Engineer: The target is an endonuclease from the Parcubacteria group, possibly a single domain: MSYIVYILKSDSKNKFYIGCTSKLEKRIFYHNNGKNKSTKPYKPWRIIYTEKFENKNDAYRKEWFLKHPNGYKNKKSILLKYGGVG

The starting binder is a nanobody, numbered sequentially: QVQLVETGGGLVQPGGSLRLSCTASGFTQDDIQHTWYRQAPGKQRELVAVILIDFSLINYTDSVRGRFTISRDNTKNMVYLQMNSLKPEDTAVYYCNVNPYTSWGQGTQVTVSS

Predicted starting complex, target first:
């Protein structure tokens, strides 16, 4: 079973969302259908980054790392590369 | 860098079919993910279909499930959206998007009317 750490960018606001799921193809519609309270105000969302893990704990560790200040450098690098001005 | 061109839109009657194409160039990365969005007049852009990671992860918004099919031709580096049994509610500008993140293209207009 694979676990996917992902970053979404809001089309309507300058907002990003970081999550982890084993079923990204379902999870992206969950966000875009307004089913998550924290992401609903900023839909639609698009995928700007994915990273696949075979180990659940590694995926959770990466998600935690990207969400916290210690991961800021890596997150900033990803957002600069993929989160662009356009 | 990455450039996207959507084509294949047009005017069709209800029940008709269209095949949209997304030509993507300038990619140098593996694991490309493709999405289709649409935007009707006065509405927010909404996610329609997704084909992700190794092309094995496919999903659709409920209103098009069973009518629309997303696919990719690796030999031509093209992504398609086959739209069957079209309804007036499908009228919109359709956009493709490719991970990694890119700017929006101009889209292709789909108009379904009697």
């Amino acid at each position: 079973m694979s676990y996917i750490v992902y970053i979404l960018k809001s089309d309507s606001k300058n907002k990003f969302y970081i999550g982890c799921t084993s079923k990204l193809e379902k999870r992206i519609f969950y966000h875009n259908n307004g089913k998550n309270k924290s992401t609903k105000p900023y839909k639609p969302w698009r995928i700007i980054y994915t990273e696949k893990f075979e180990n659940k704990n590694d995926a959770y560790r990466k998600e935690w790392f990207l969400k916290h200040p210690n991961g800021y450098k890596n997150k900033k690098s990803i957002l600069l590369k993929y989160g662009g001005v356009g | 860098q990455v450039q996207l061109v959507e084509t294949g839109g047009g005017l069709v009657q209800p029940g008709g079919s269209l095949r949209l194409s997304c030509t993507a160039s300038g990619f140098t990365q593996d694991d490309i993910q493709h999405t289709w969005y649409r935007q009707a007049p006065g509405k927010q852009r909404e996610l329609v279909a997704v084909i992700l990671i190794d092309f094995s992860l496919i999903n659709y918004t409920d209103s098009v499930r069973g009518r629309f099919t997303i696919s990719r031709d690796n030999t031509k580096n093209m992504v398609y959206l086959q739209m069957n049994s079209l309804k007036p509610e499908d009228t919109a500008v359709y956009y493709c998007n490719v991970n990694p993140y890119t700017s929006w293209g101009q889209g292709t207009q789909v108009t379904v009317s009697s």

How does it sit?

Analyst: Its CDR2 and framework L47 cover the target helix carrying E25 and F29. Framework Y37 and W104 rest against target strand residue R46, while CDR1 and CDR3 reach target Y82. All structures and binding effects here are computed, with no experimental test.

Engineer: What does L57R+P100G+Y101A+T102D do?

Analyst: It ranks far higher and becomes the running best. R57 keeps leucine's packing on target E25, adding a salt bridge there and a hydrogen bond to target S22's backbone. CDR3 leaves target Y82: G100 and A101 bond through their backbones to target R46, G100 also to I47, and D102 pairs with target K9 and R46. No single mutation can be credited.

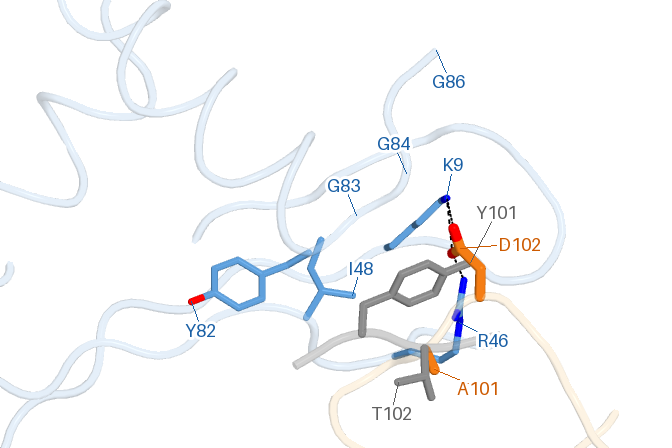
Y101A and T102D near target K9, R46 and Y82, with old side chains gray, new ones orange and target residues blue. Only one of the repeated predictions is pictured each time, with dashes for its possible hydrogen bonds; the discussion ignores those that don't recur across predictions.

Engineer: Building on that, V50D+L52V+N99L+D102N?

Analyst: It ranks far lower, with no reliable pose. V50 and L52 lie against the target helix, where aspartate at 50 may be repelled by E25.

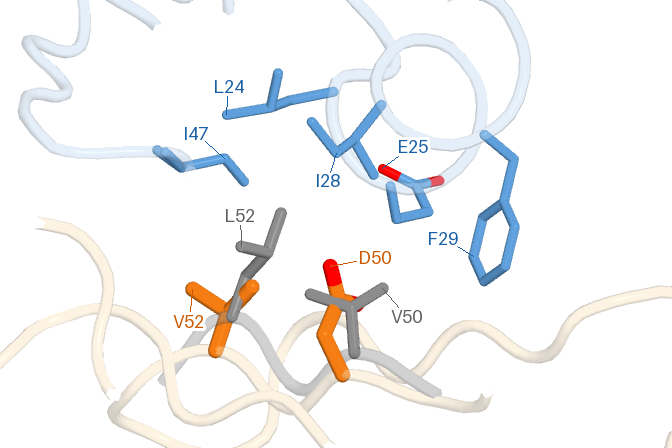
V50D and L52V overlaid on the earlier pose, near target E25 and F29.

Engineer: And V50Q+F55L+R57W+N59Y?

Analyst: Computed binding drops sharply, and placement is uncertain. Tryptophan cannot replace R57's salt bridge to target E25, and tyrosine may not fit where N59 bonds to that residue's backbone.

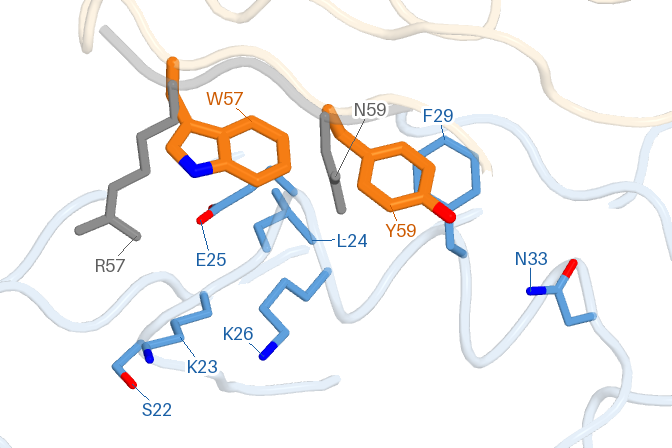
R57W and N59Y on the earlier pose, beside target S22, E25 and F29.

Engineer: What about L52F+F55A+N97T+N99K?

Analyst: That is predicted to destabilize the complex greatly. F52 keeps leucine's helix contacts, but A55 loses phenylalanine's packing on target I4, T50 and K52. Although K99 gains a hydrogen bond to target T50, G100's bond to target R46 and D102's salt bridges disappear.

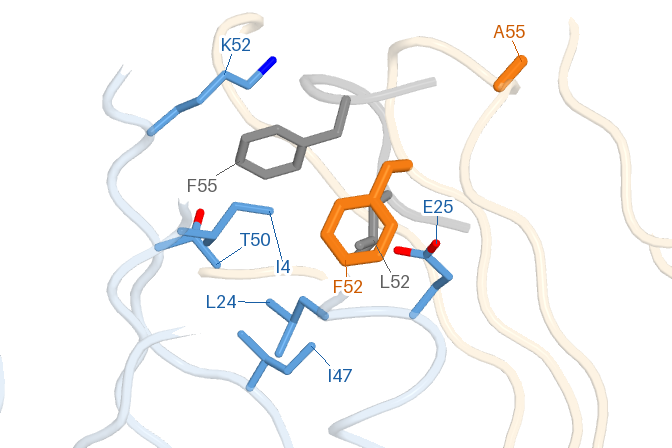
L52F and F55A with target I4, L24, E25 and K52.

Engineer: How does Q29Y+Q33K+F55Y+R57I fare?

Analyst: It ranks much lower. The model cannot settle on a pose, but isoleucine removes R57's charge pairing with target E25, and K33 would bring a charge beside hydrophobic target I47.

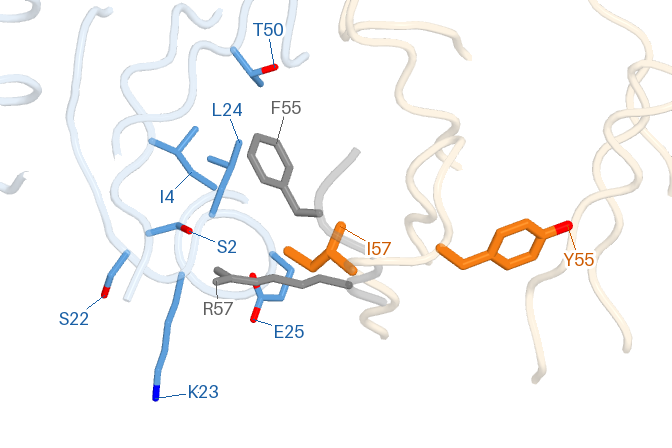
R57I and F55Y on the earlier pose, near target I4 and E25.

Engineer: And L52E+F55L+G100E+D102E?

Analyst: Computed binding falls steeply, leaving no dependable structure. E52 would replace leucine's packing with a like charge beside target E25, and E100 may crowd the target strand that glycine bonds to.

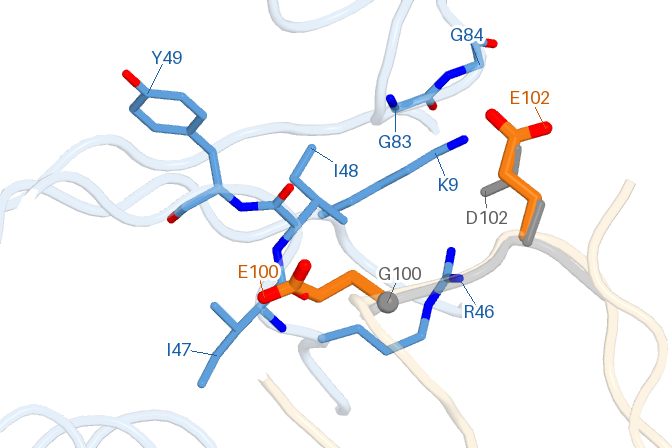
G100E and D102E on the earlier pose, near target K9, R46 and I47.

Engineer: What comes of F55H+N59G+G100N+A101L?

Analyst: A far lower rank, with the new contacts unresolved. G59 has no side chain to lay against target E25 and F29, and enlarging G100 and A101 may disturb their backbone bonds to target R46.

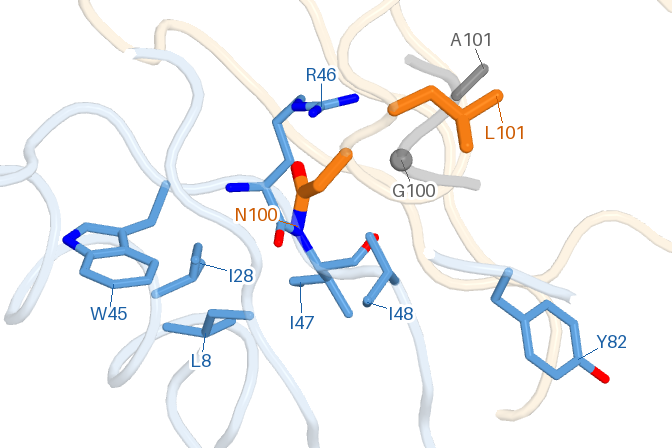
G100N and A101L on the earlier pose, beside target R46 and I47.

Engineer: How about Q29S+I32K+R57K+G100D?

Analyst: This step is predicted to be strongly destabilizing and yields no trustworthy pose. Lysine keeps R57's charge but perhaps not its bond to target S22, and G100 is again replaced. Their effects cannot be separated here.

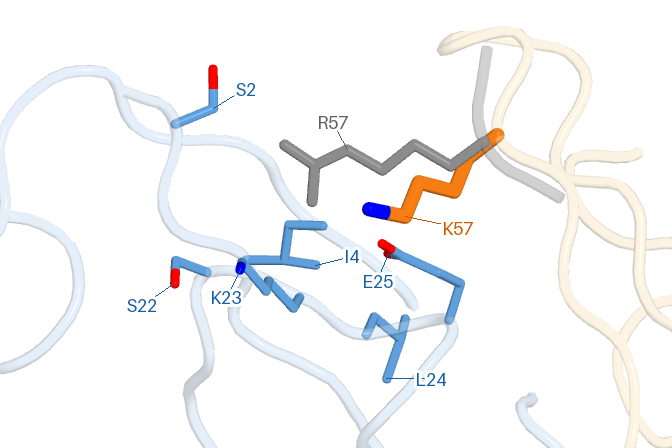
R57K on the earlier pose, near target S22 and E25.

Engineer: What does I32N do alone?

Analyst: The rank is essentially unchanged, so I32 stays. Either side chain only grazes target T50, which probably explains why polarity matters little here.

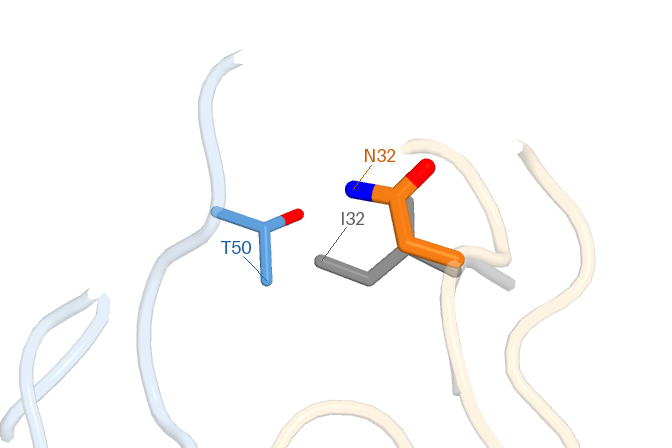
I32N beside target T50.

Engineer: And D102N alone?

Analyst: Computed binding holds about level, and D102 stays. Salt bridges to target K9 and R46 give way to a hydrogen bond with R46 and packing on target G84. The charge therefore seems dispensable, and the earlier loss involving D102N probably comes from its companions.

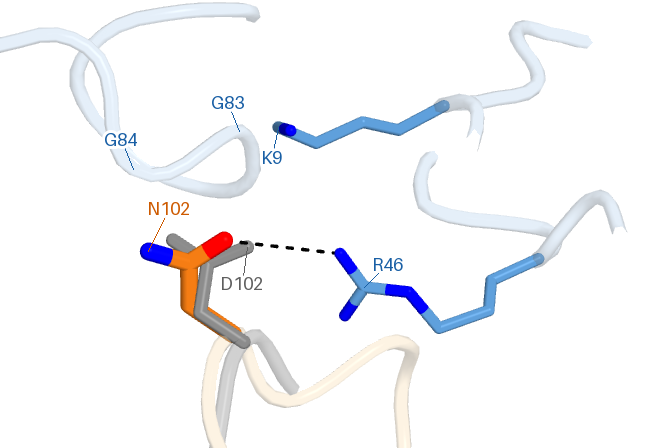
D102N with target K9, R46 and G84.

Engineer: What about V50F+F55W+N59E+G100D?

Analyst: It ranks far below the running best and cannot be placed reliably. E59 would put an acid where asparagine bonds to target E25's backbone, while D100 may disrupt glycine's pairing with the target strand.

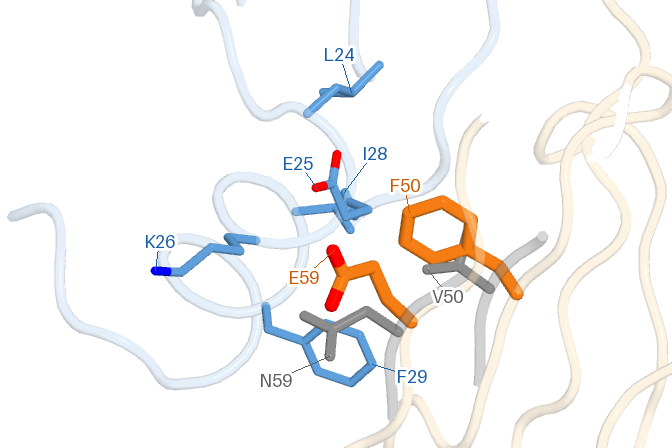
N59E and V50F on the earlier pose, near target E25 and F29.

Engineer: And L52R?

Analyst: Computed binding goes down sharply. Leucine packs against target L24 and E25, whereas arginine hydrogen-bonds to target T50 and the pose shifts. Despite the nearby acid, this spot seems to suit a compact hydrophobic side chain.

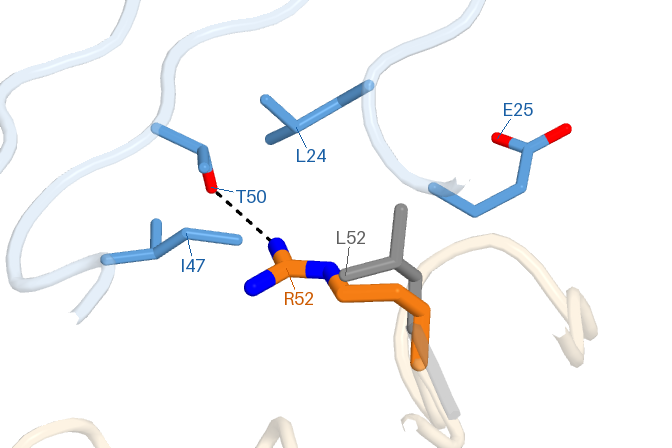
L52R with target L24, E25 and T50.

Engineer: What happens with G100S?

Analyst: It ranks lower. Serine loses glycine's backbone bonds to target R46 and I47 and finds no lasting contact, while Q33's bond to target I47 also goes. Glycine probably allows a backbone shape or close approach that even a small side chain hinders.

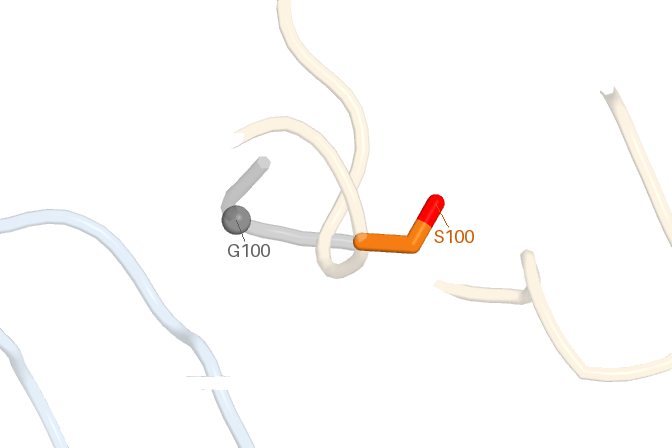
G100S, with the old binder overlaid on the new pose.

Engineer: And I32L+L52P+N59D+A101P?

Analyst: Marked destabilization is predicted, without a clear pose. Prolines may distort the loops where L52 meets the target helix and A101 bonds to target R46, and D59 would face the target's acidic E25.

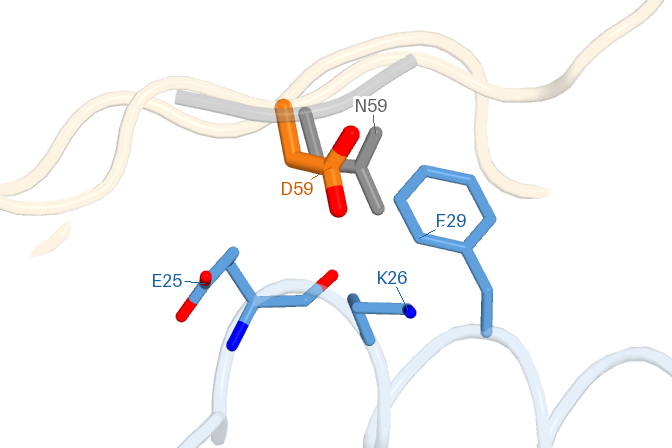
N59D on the earlier pose, beside target E25, K26 and F29.

Engineer: What does G100D do by itself?

Analyst: It ranks far lower, and no convincing pose remains. Aspartate might be expected to pair with target R46, but glycine's backbone fit apparently matters more. This mutation could be enough to explain the losses in the combinations containing it.

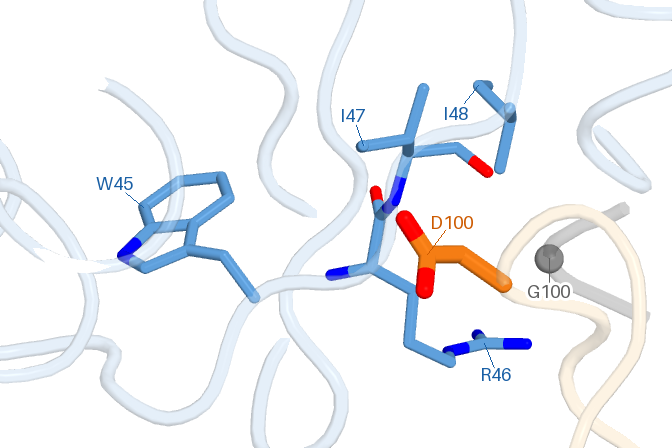
G100D on the earlier pose, near target R46 and I47.

Engineer: How does Q29D+Q33S+V50F+F55T compare?

Analyst: Computed binding is much weaker. F50 extends valine's packing to target I28 and I47, but D29 loses target K81 and Y82, S33 scarcely reaches target I47, and T55 leaves the patch around target I4. Those losses may outweigh the added packing.

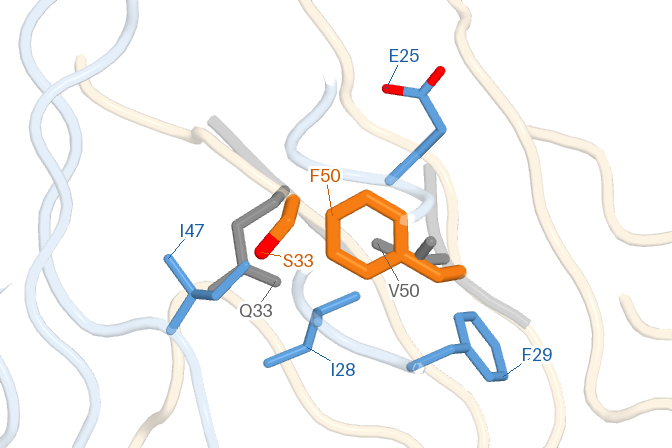
V50F and Q33S with target I28, F29 and I47.

Engineer: And Q33I?

Analyst: It ranks higher and becomes the running best. Isoleucine gives up glutamine's hydrogen bond to target I47's backbone and packs on I47 and T50, suggesting this strand surface favors a nonpolar partner. Nearby, T28 gains a bond to target Y82, and Q29 engages target I48 and Y49. Some contacts lapse, including L52 with target L24 and G100's bond to target R46.

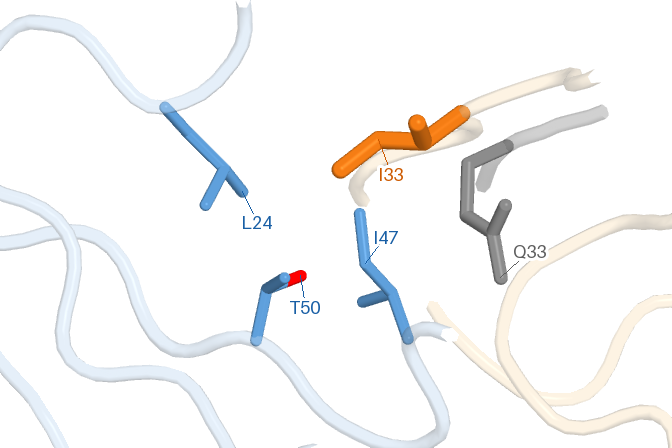
Q33I with target L24, I47 and T50.

Engineer: From there, L52T+I58T+N97S+G100N?

Analyst: Computed binding goes down. T52 only brushes target E25, where leucine packs, and N100 trades glycine's backbone bond, now to target I48, for contact with target Y82. The new bonds from T28 and Q29 vanish too, while binder positions 58 and 97 remain peripheral.

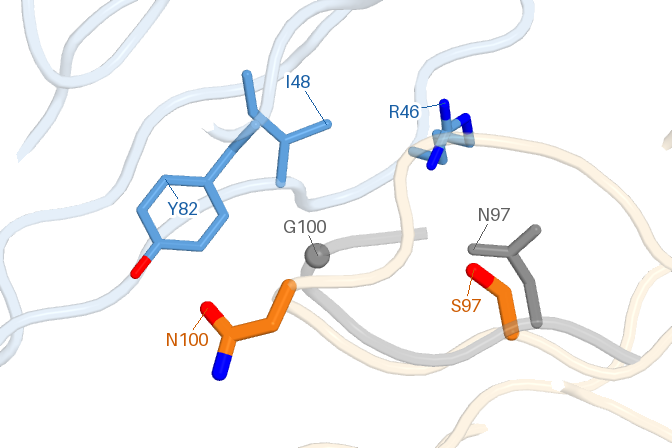
G100N and N97S near target R46, I48 and Y82.

Engineer: Which design is best overall?

Analyst: The one carrying Q33I+L57R+P100G+Y101A+T102D, which ranks far above the start and has a confidently predicted interface: QVQLVETGGGLVQPGGSLRLSCTASGFTQDDIIHTWYRQAPGKQRELVAVILIDFSRINYTDSVRGRFTISRDNTKNMVYLQMNSLKPEDTAVYYCNVNGADSWGQGTQVTVSS

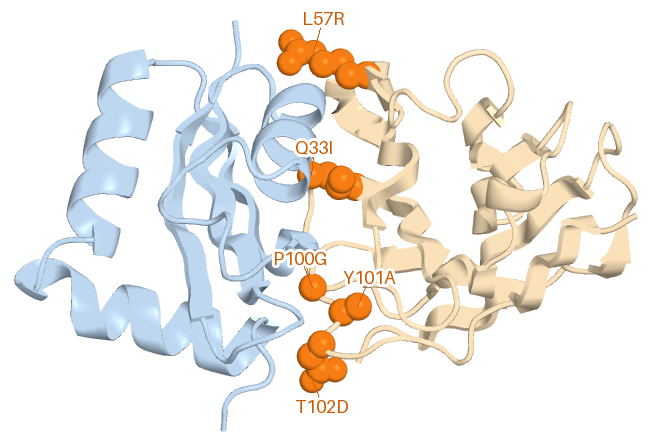
The final complex, target pale blue and binder pale orange, with changed side chains as orange spheres.

Engineer: What does this target want from a binder?

Analyst: The predictions favor glycine at binder position 100 for backbone pairing with the target strand, isoleucine at 33 against target I47 and T50, and leucine at 52 against the helix. Single mutations support each choice.

With evidence only from combinations, they also favor arginine at 57 opposite target E25, V50 and N59 over target F29, and phenylalanine at 55 by target I4. Framework Y37, R45, L47 and W104 supply further contacts but are never varied. Binder positions 32 and 102 tolerate asparagine.

The predictions argue against a side chain at 100, especially aspartate, and against arginine at 52. More tentatively, they disfavor small residues at 55 and acids at 50, 52 or 59, which would face target E25.